# An antibody Fv against ribosomal protein bS16

The starting design was an antibody Fv whose heavy-chain and light-chain loops sat across strands, loops and a helix of bS16, a small ribosomal subunit protein from Gammaproteobacteria. All structures and binding effects here were computed from models, not measured.

Target: MVTIRLSRGGSKKNPFYQIVVADIRSKRDGRYIERLGFYNPTAKGGEIPLRIDRERADYWISQGAQPTDRAKQLLKQAASEAVAA

Starting design: VH: EVQLQESGPSLVKPSQTLSLTCSVTGDSVAYGEWSWIRKFPGNKLEYMGYINYDGYTWYHPSLKSRISITRDTSKNQYYLQLNSVTTEDTATYYCARGKLDYWGQGTSVTVSS VL: DIVLTQSPATLSVTPGDSVSLSCRASQSVFPLLHWYQQKSHESPRLLIKYASTLASGIPSRFSGSGSGTDFTLSINSVETEDFGMYFCQQDLGGRATFGGGTKLEIK

Predicted structure:
């Protein structure tokens, strides 16, 4: 069982999330199969708030990976922003 | 185009610190992962470690007591320091983007008295 | 560390031959296995990503296959520019390792 989820990084004041593929049976942060990108909820100015490797995400989903609700939202957001270029 | 270029000394004496710079254009070192790899005489490649988007580093266990990877996002550069070098650290050093899809040209470093 | 064992160490061929290079992993890394070519005095060049996907700009005579721990790079009809070193690389969990390489040389 494989999931796409956020993994917390950064600091308490400036959280930063990795978007990772991991075994759903692994409940430990830091254990993952592949990193897909990042999400910076406090991005300002010219900082990039979201980057996802869409081809790798699509591959894992095609293999049955289940994104969490947060990951689904970010995947949808990244699709819209990629079209805008 | 993403381009990486290593710079630094070509000769370092034993027991000194090797310091290399990777200059990046076409992408930002503030995002993603940025790696150092070296190739020994005899064509053996060793992945040395990386620095990621939040400044977290991972180092190969064989190097963890001697290696430091840092970055300067304002210059769009990241750096390798390898302390207490010996002749066994003689190699060509490469910087590369995290998925290892773009590599620098490599810089040859000799450790010799 | 995940150990990647490449064989043979050296492969001598005539241009036009078809060849296969082997990479065996000490544990399953599928599909996170990638192939690189390195010619003399050049940087490594990504050939195949994720076991079987051809990287951008790579000729179709290159292909990759494999599952679990056993992976193969195939070159259909070797050309003179193909001689050099070939490395496999895995990056399961972001902790890359490389195989020892196969030297492809002219017979």
């Amino acid at each position: 069982m494989v999931t796409i989820r956020l993994s917390r990084g950064g600091s308490k004041k400036n959280p930063f999330y990795q978007i990772v593929v991991a075994d759903i049976r692994s409940k430990r942060d830091g254990r993952y199969i592949e990193r897909l990108g990042f999400y910076n909820p406090t991005a300002k100015g010219g900082e990039i708030p979201l980057r996802i490797d869409r081809e790798r995400a699509d591959y894992w989903i095609s293999q049955g990976a289940q994104p969490t609700d947060r990951a689904k939202q970010l995947l949808k957001q990244a699709a819209s922003e990629a079209v805008a270029a | 185009e993403v381009q990486l270029q290593e710079s630094g000394p070509s000769l370092v004496k034993p027991s000194q610190t090797l310091s290399l710079t990777c200059s990046v254009t076409g992408d930002s070192v503030a995002y993603g992962e940025w790696s150092w790899i070296r190739k020994f005489p005899g064509n053996k490649l060793e992945y040395m470690g990386y620095i990621n988007y939040d400044g977290y580093t991972w180092y190969h266990p064989s190097l963890k007591s001697r290696i430091s990877i840092t970055r300067d996002t304002s210059k769009n550069q990241y750096y390798l320091q390898l302390n207490s070098v010996t002749t066994e650290d003689t190699a060509t050093y490469y910087c590369a983007r995290g998925k290892l899809d773009y590599w620098g040209q490599g810089t040859s470093v000799t450790v010799s008295s | 560390d995940i150990v990647l064992t490449q064989s043979p160490a050296t492969l001598s061929v005539t241009p036009g031959d078809s060849v296969s290079l082997s990479c065996r992993a000490s544990q399953s890394v599928f599909p996170l296995l990638h192939w690189y070519q390195q010619k003399s005095h050049e940087s490594p060049r990504l050939l195949i990503k994720y076991a079987s996907t051809l990287a951008s700009g790579i000729p179709s005579r290159f292909s990759g296959s494999g599952s679990g721990t056993d992976f193969t790079l195939s070159i259909n009809s070797v050309e003179t520019e193909d001689f050099g070193m070939y490395f496999c690389q895995q990056d399961l969990g972001g902790r890359a390792t490389f195989g020892g390489g196969t030297k492809l040389e002219i017979k």

Residues are numbered sequentially along each chain, not by an antibody scheme.

Heavy-chain D27 and E33 formed salt bridges with target R51 and R35. Heavy-chain Y31 lay against target F38, E47 and I48, and heavy-chain Y53 against target F16 and Q18. These tyrosines and heavy-chain D54 also hydrogen-bonded to the target backbone.

Light-chain L32 and L92 gathered around target I33, while light-chain G93 made backbone hydrogen bonds with target Y32 and I33. Light-chain P31 and Y50 met the helix at target Y59 and R56, respectively.

## 1. Heavy-chain Y31L and K99L

The first variant, heavy-chain Y31L with K99L, was predicted to bind far more weakly than the starting design. Y31 had covered target F38, E47 and I48 and hydrogen-bonded to the I48 backbone, while K99 only grazed target D53. With two leucines, no reliable pose emerged, and neither mutation could be blamed individually.

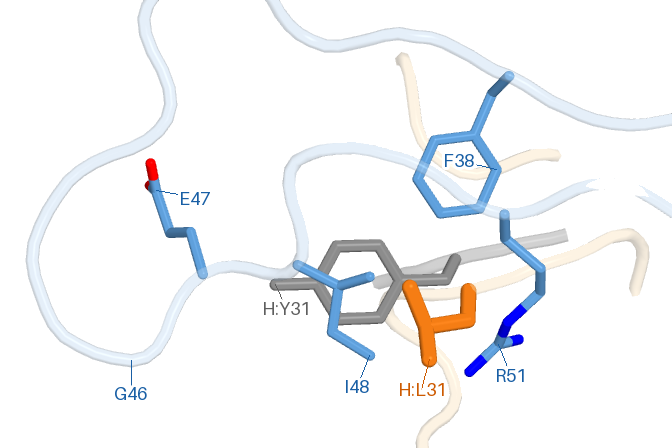
Heavy-chain Y31L laid onto the earlier pose near target F38, E47 and I48, with the old side chain gray, the new one orange and target residues blue. Here and below, any dashes link polar atoms that lie close in one sampled model; the description keeps to bonds found in a majority of the models.

## 2. Heavy-chain Y53F and light-chain G93L

Pairing heavy-chain Y53F with light-chain G93L was predicted to destabilize the complex severely. The tyrosine had rested on target F16 and Q18, and the glycine had hydrogen-bonded to target Y32 and I33. One site lost a hydroxyl and the other gained bulk, and either change might explain why the binding mode became uncertain.

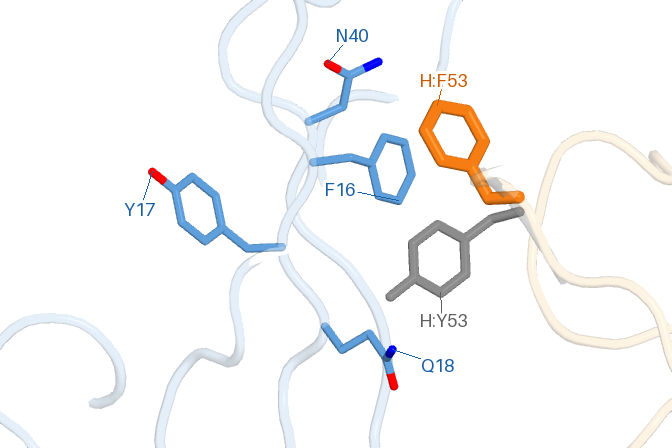
Heavy-chain Y53F overlaid on the earlier pose beside target F16, Q18 and N40.

## 3. Light-chain G93I

With light-chain G93I alone, the modelled interface deteriorated sharply, leaving no trustworthy pose. This CDR-L3 glycine had brought its backbone right up to target Y32 and I33. A branched side chain plausibly crowded that approach or disfavored the loop shape it required.

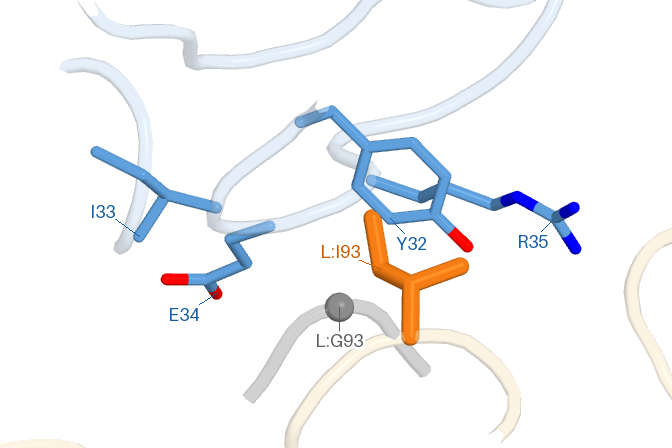
Light-chain G93I overlaid on the earlier pose beside target Y32 and I33.

## 4. Light-chain L32A

Light-chain L32A was predicted to bind much more weakly. The CDR-L1 leucine had nestled against target I33 and E34, and the alanine variant could not be placed with confidence. A methyl group was probably too short to bury that surface.

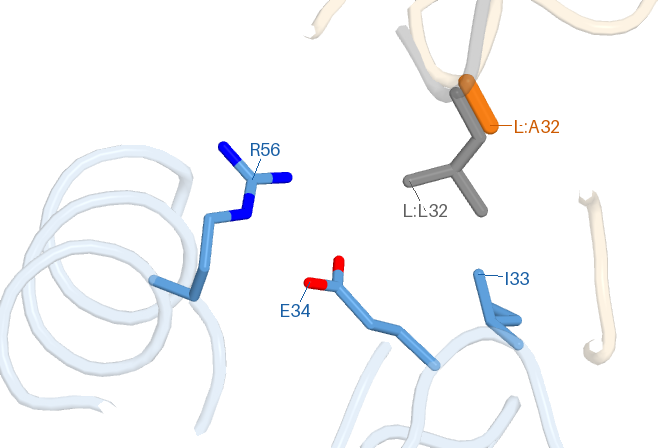
Light-chain L32A overlaid on the earlier pose near target I33 and E34.

## 5. Light-chain G93D

Light-chain G93D was predicted to destabilize the complex greatly. The glycine's hydrogen bonds to target Y32 and I33 gave way to an unresolved binding mode. Since charged aspartate fared like hydrophobic isoleucine, the difficulty seemed to lie in having a side chain there at all.

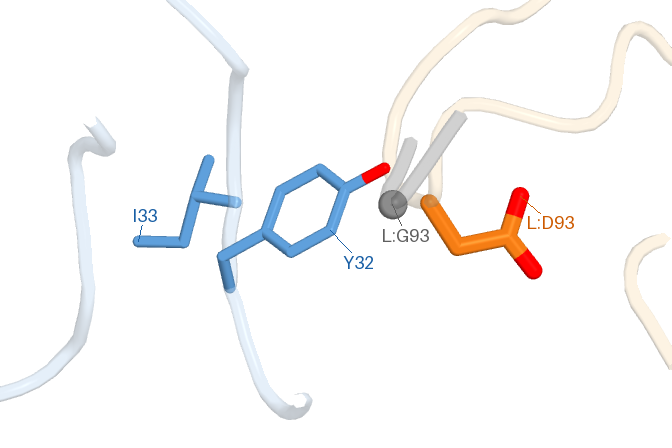
Light-chain G93D overlaid on the earlier pose next to target Y32 and I33.

## 6. Heavy-chain E33Q and light-chain Y50K

When heavy-chain E33Q joined light-chain Y50K, the modelled interface deteriorated badly and no dependable pose remained. The glutamate had paired with target R35, and the tyrosine had leaned on target R56. Removing a negative charge beside one arginine and adding a positive charge beside another could each be costly, but the variant did not separate them.

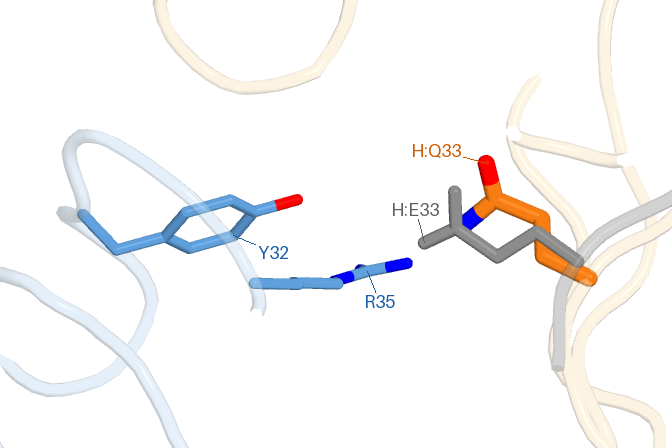
Heavy-chain E33Q overlaid on the earlier pose near target Y32 and R35.

## 7. Heavy-chain Y31F

Heavy-chain Y31F was predicted to bind far more weakly. Phenylalanine kept the ring that had met target F38, E47 and I48, yet the variant found no convincing pose. Only a hydroxyl had gone, although without a structure the loss could not be traced to a particular interaction.

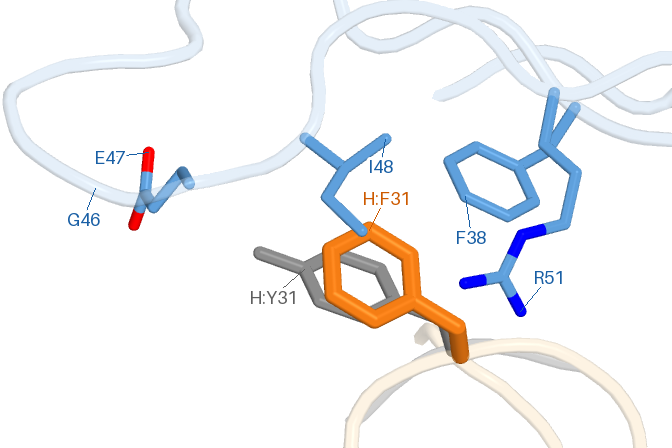
Heavy-chain Y31F overlaid on the earlier pose among target F38, E47 and I48.

## 8. Heavy-chain Y31P

Heavy-chain Y31P left predicted binding about the same. Proline still touched target F38 but gave up E47, I48 and the hydrogen bond, so that bond was apparently dispensable. The contacts did not explain why proline was tolerated when phenylalanine was not. The starting sequence remained the best design so far.

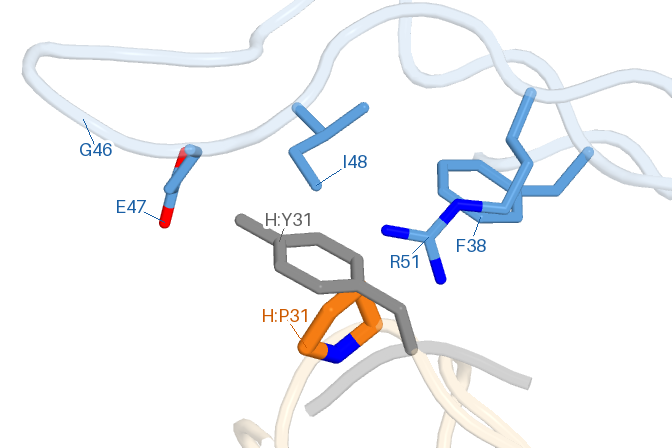
Heavy-chain Y31P shown with target F38, E47 and I48.

## 9. Light-chain G93T

Light-chain G93T was predicted to bind more weakly, though the drop was smaller than with isoleucine or aspartate. Where glycine had hydrogen-bonded to target Y32 and I33, threonine left the pose in doubt. Even a modest polar side chain seemed to disturb this close backbone approach.

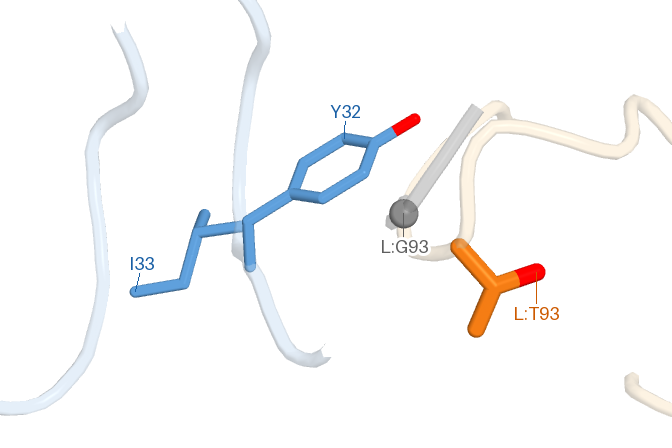
Light-chain G93T overlaid on the earlier pose beside target Y32 and I33.

## 10. Heavy-chain K99R and light-chain L92K

Together, heavy-chain K99R and light-chain L92K were predicted to destabilize the complex severely. The CDR-H3 lysine had only brushed target D53, whereas the leucine had sat against target I33. A charge at that hydrophobic contact was a plausible culprit, but with two mutations and no reliable pose, this remained a guess.

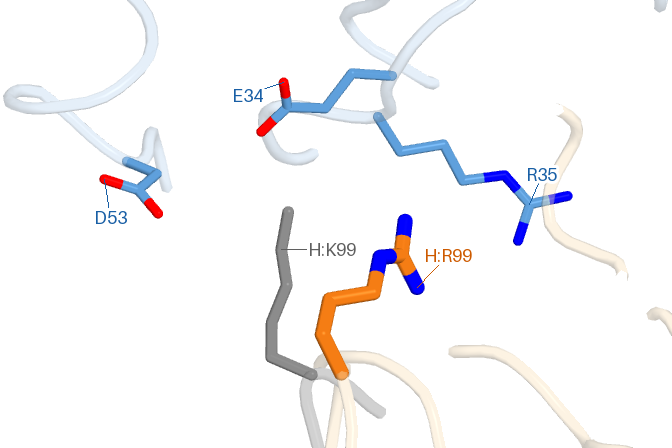
Heavy-chain K99R overlaid on the earlier pose near target E34, R35 and D53.

## 11. Heavy-chain A30R and light-chain G94N

With heavy-chain A30R and light-chain G94N, the modelled interface improved. The alanine had made no lasting contact, while arginine just reached the oppositely charged target E47. Asparagine settled against target Y32, which glycine had only skimmed, and heavy-chain Y53 gained contact with target R35. Either mutation might have supplied the benefit, and both were carried forward in the best design so far.

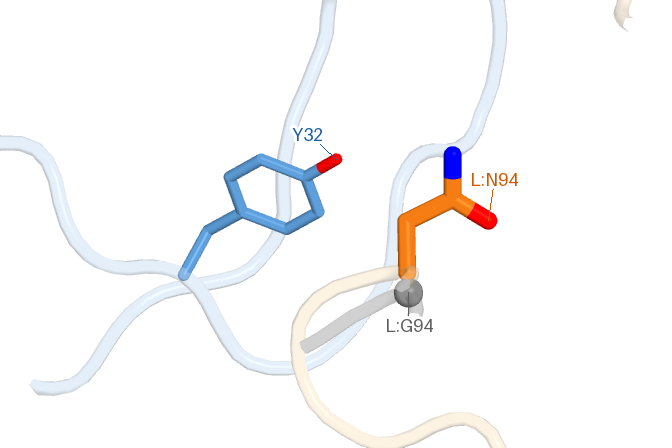
Light-chain G94N shown with target Y32.

## 12. Heavy-chain R30H and light-chain R95Y

Heavy-chain R30H plus light-chain R95Y was predicted to bind much more weakly than the best design so far. The first arginine had lightly touched target E47, and the second had no consistent target contact. Histidine offers less reach and charge, but such sparse contacts did not explain why the pose became unreliable.

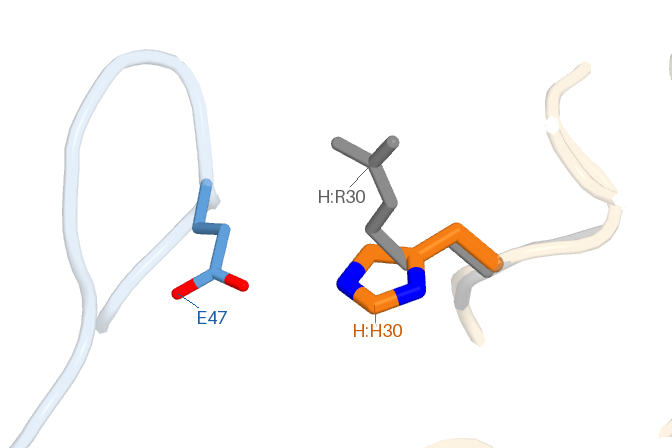
Heavy-chain R30H overlaid on the earlier pose near target E47.

## 13. Light-chain Y50T

Light-chain Y50T made the modelled interface deteriorate sharply, with no dependable binding mode. The CDR-L2 tyrosine had lain against target R56. An aromatic ring offers arginine a broad, electron-rich face, which threonine, like the lysine tried earlier, presumably could not replace.

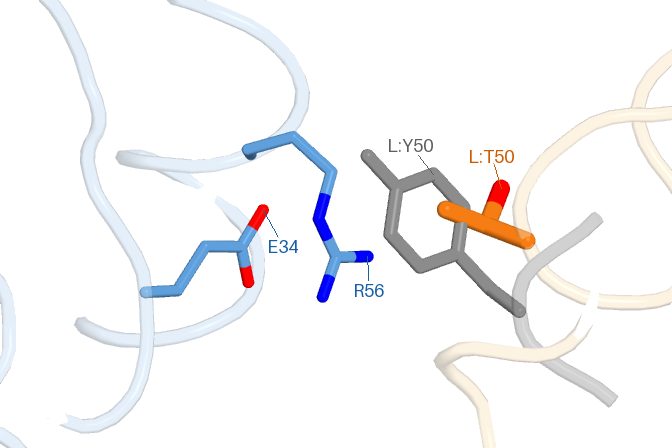
Light-chain Y50T shown with target E34 and R56.

## 14. Heavy-chain Y31H and Y53I

Combining heavy-chain Y31H and Y53I left predicted binding essentially unchanged. Histidine kept target E47, I48 and the backbone hydrogen bond but lost F38. Isoleucine held target F16 and F38 while releasing Q18 and R35, and light-chain F30 picked up target W60. Gains and losses may have balanced, and neither mutation was kept.

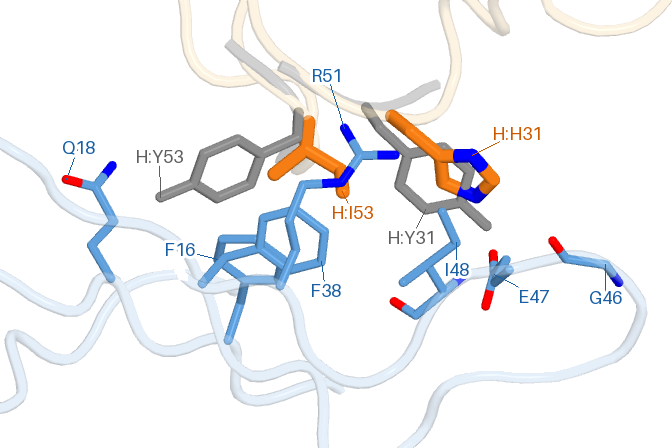
Heavy-chain Y31H and Y53I shown with target F16, Q18, F38, E47 and I48.

## 15. Heavy-chain N52Y

Heavy-chain N52Y was predicted to bind more tightly. The CDR-H2 asparagine had barely reached target Q18 and R35, whereas tyrosine lay against both and against F16, probably because its ring filled unused space. Neighboring heavy-chain Y53 traded target Q18 and R35 for contact and a hydrogen bond with N40, and light-chain F30 gained target W60. This variant became the best design so far.

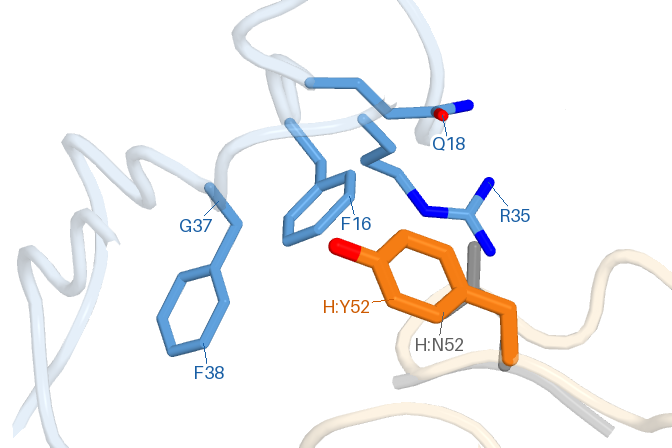
Heavy-chain N52Y shown with target F16, Q18 and R35.

## 16. Light-chain F30V

Light-chain F30V was predicted to destabilize the complex greatly. Phenylalanine had spanned target I33 and W60, and the valine variant had no credible pose. Valine is also hydrophobic, so the site probably needed the ring's reach or flat surface.

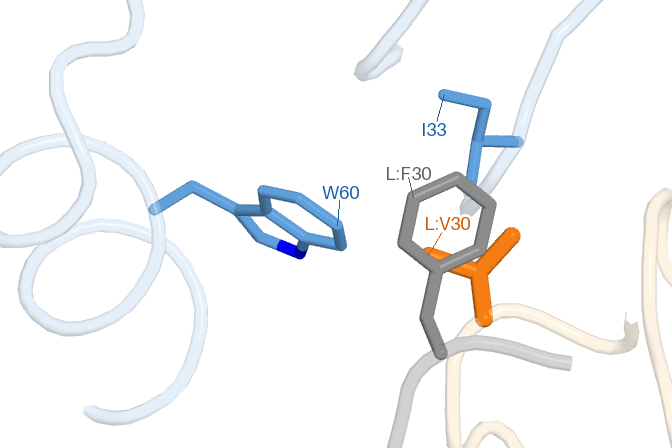
Light-chain F30V shown with target I33 and W60.

## 17. Heavy-chain E33F and light-chain L92M

The modelled interface deteriorated badly under heavy-chain E33F with light-chain L92M, and the pose became uncertain. Phenylalanine could not reproduce the salt bridge to target R35, while methionine reshaped the side chain that had met target I33. Both variants that removed the glutamate's charge had fared poorly, but each carried a second mutation.

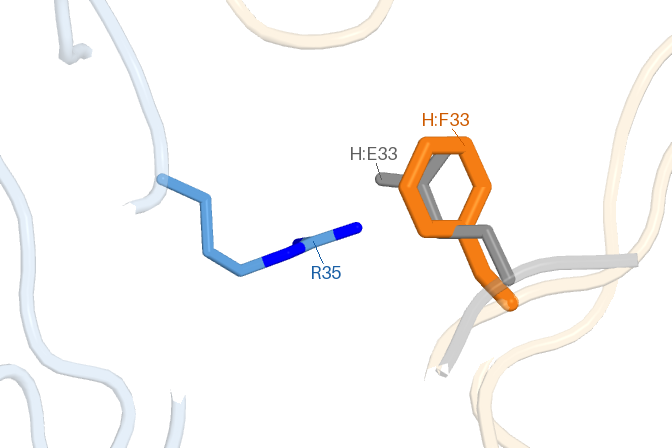
Heavy-chain E33F overlaid on the earlier pose beside target R35.

## 18. Light-chain P31S

Light-chain P31S was predicted to stabilize the complex, and it was kept. Proline had pressed against target Y59, whereas serine only grazed it, so the direct contacts did not explain the gain. A freer CDR-L1 backbone may have let the flanking light-chain F30 and L32 sit better.

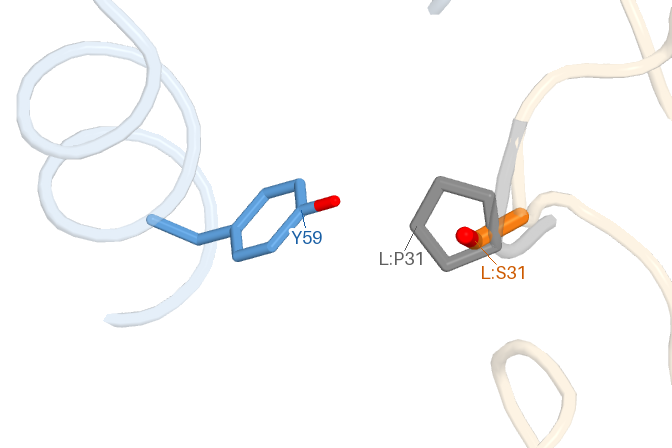
Light-chain P31S shown with target Y59.

## The final design

The best design overall carried heavy-chain A30R and N52Y with light-chain P31S and G94N. It was predicted to bind far more tightly than the start, and its interface was modelled with confidence. In it, heavy-chain R30 formed a salt bridge with target E47, and light-chain N94 touched both target Y32 and R35.

Final design: VH: EVQLQESGPSLVKPSQTLSLTCSVTGDSVRYGEWSWIRKFPGNKLEYMGYIYYDGYTWYHPSLKSRISITRDTSKNQYYLQLNSVTTEDTATYYCARGKLDYWGQGTSVTVSS VL: DIVLTQSPATLSVTPGDSVSLSCRASQSVFSLLHWYQQKSHESPRLLIKYASTLASGIPSRFSGSGSGTDFTLSINSVETEDFGMYFCQQDLGNRATFGGGTKLEIK

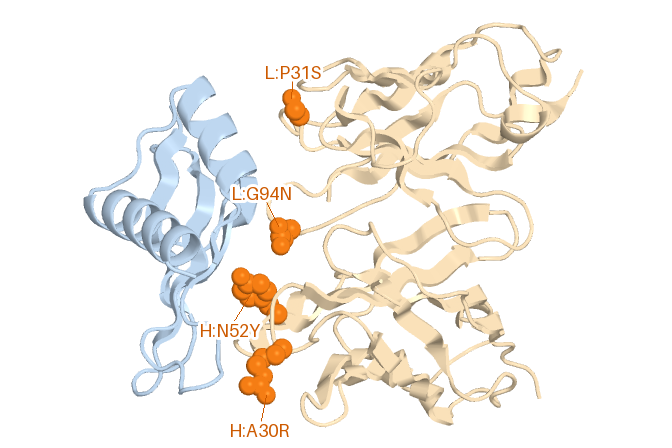
The whole final complex, with the target pale blue, the binder pale orange and side chains that differ from the start as orange spheres.

## What this target wants from a binder

The predictions favored a close fit around target I33: an aromatic ring at light-chain 30 reaching across to target W60, a full-sized hydrophobic side chain at light-chain 32, and glycine at light-chain 93 for the backbone hydrogen bond. Leucine at light-chain 92 shared this patch, though it was never varied alone. Nearby, serine was preferred to proline at light-chain 31.

The target's arginines were best met by aromatic or acidic partners, with light-chain Y50 on R56 and heavy-chain Y52 covering R35, F16 and Q18. Heavy-chain E33 opposite target R35 looked worth keeping, as did heavy-chain R30 and light-chain N94, but that evidence came from paired mutations.

Heavy-chain Y31 and Y53 covered the surface around target F38 but were less strictly required. Proline at 31 was tolerated, as was histidine there together with isoleucine at 53.

Above all, the predictions argued against adding a side chain at light-chain 93, shrinking light-chain F30, L32 or Y50, and putting phenylalanine at heavy-chain 31.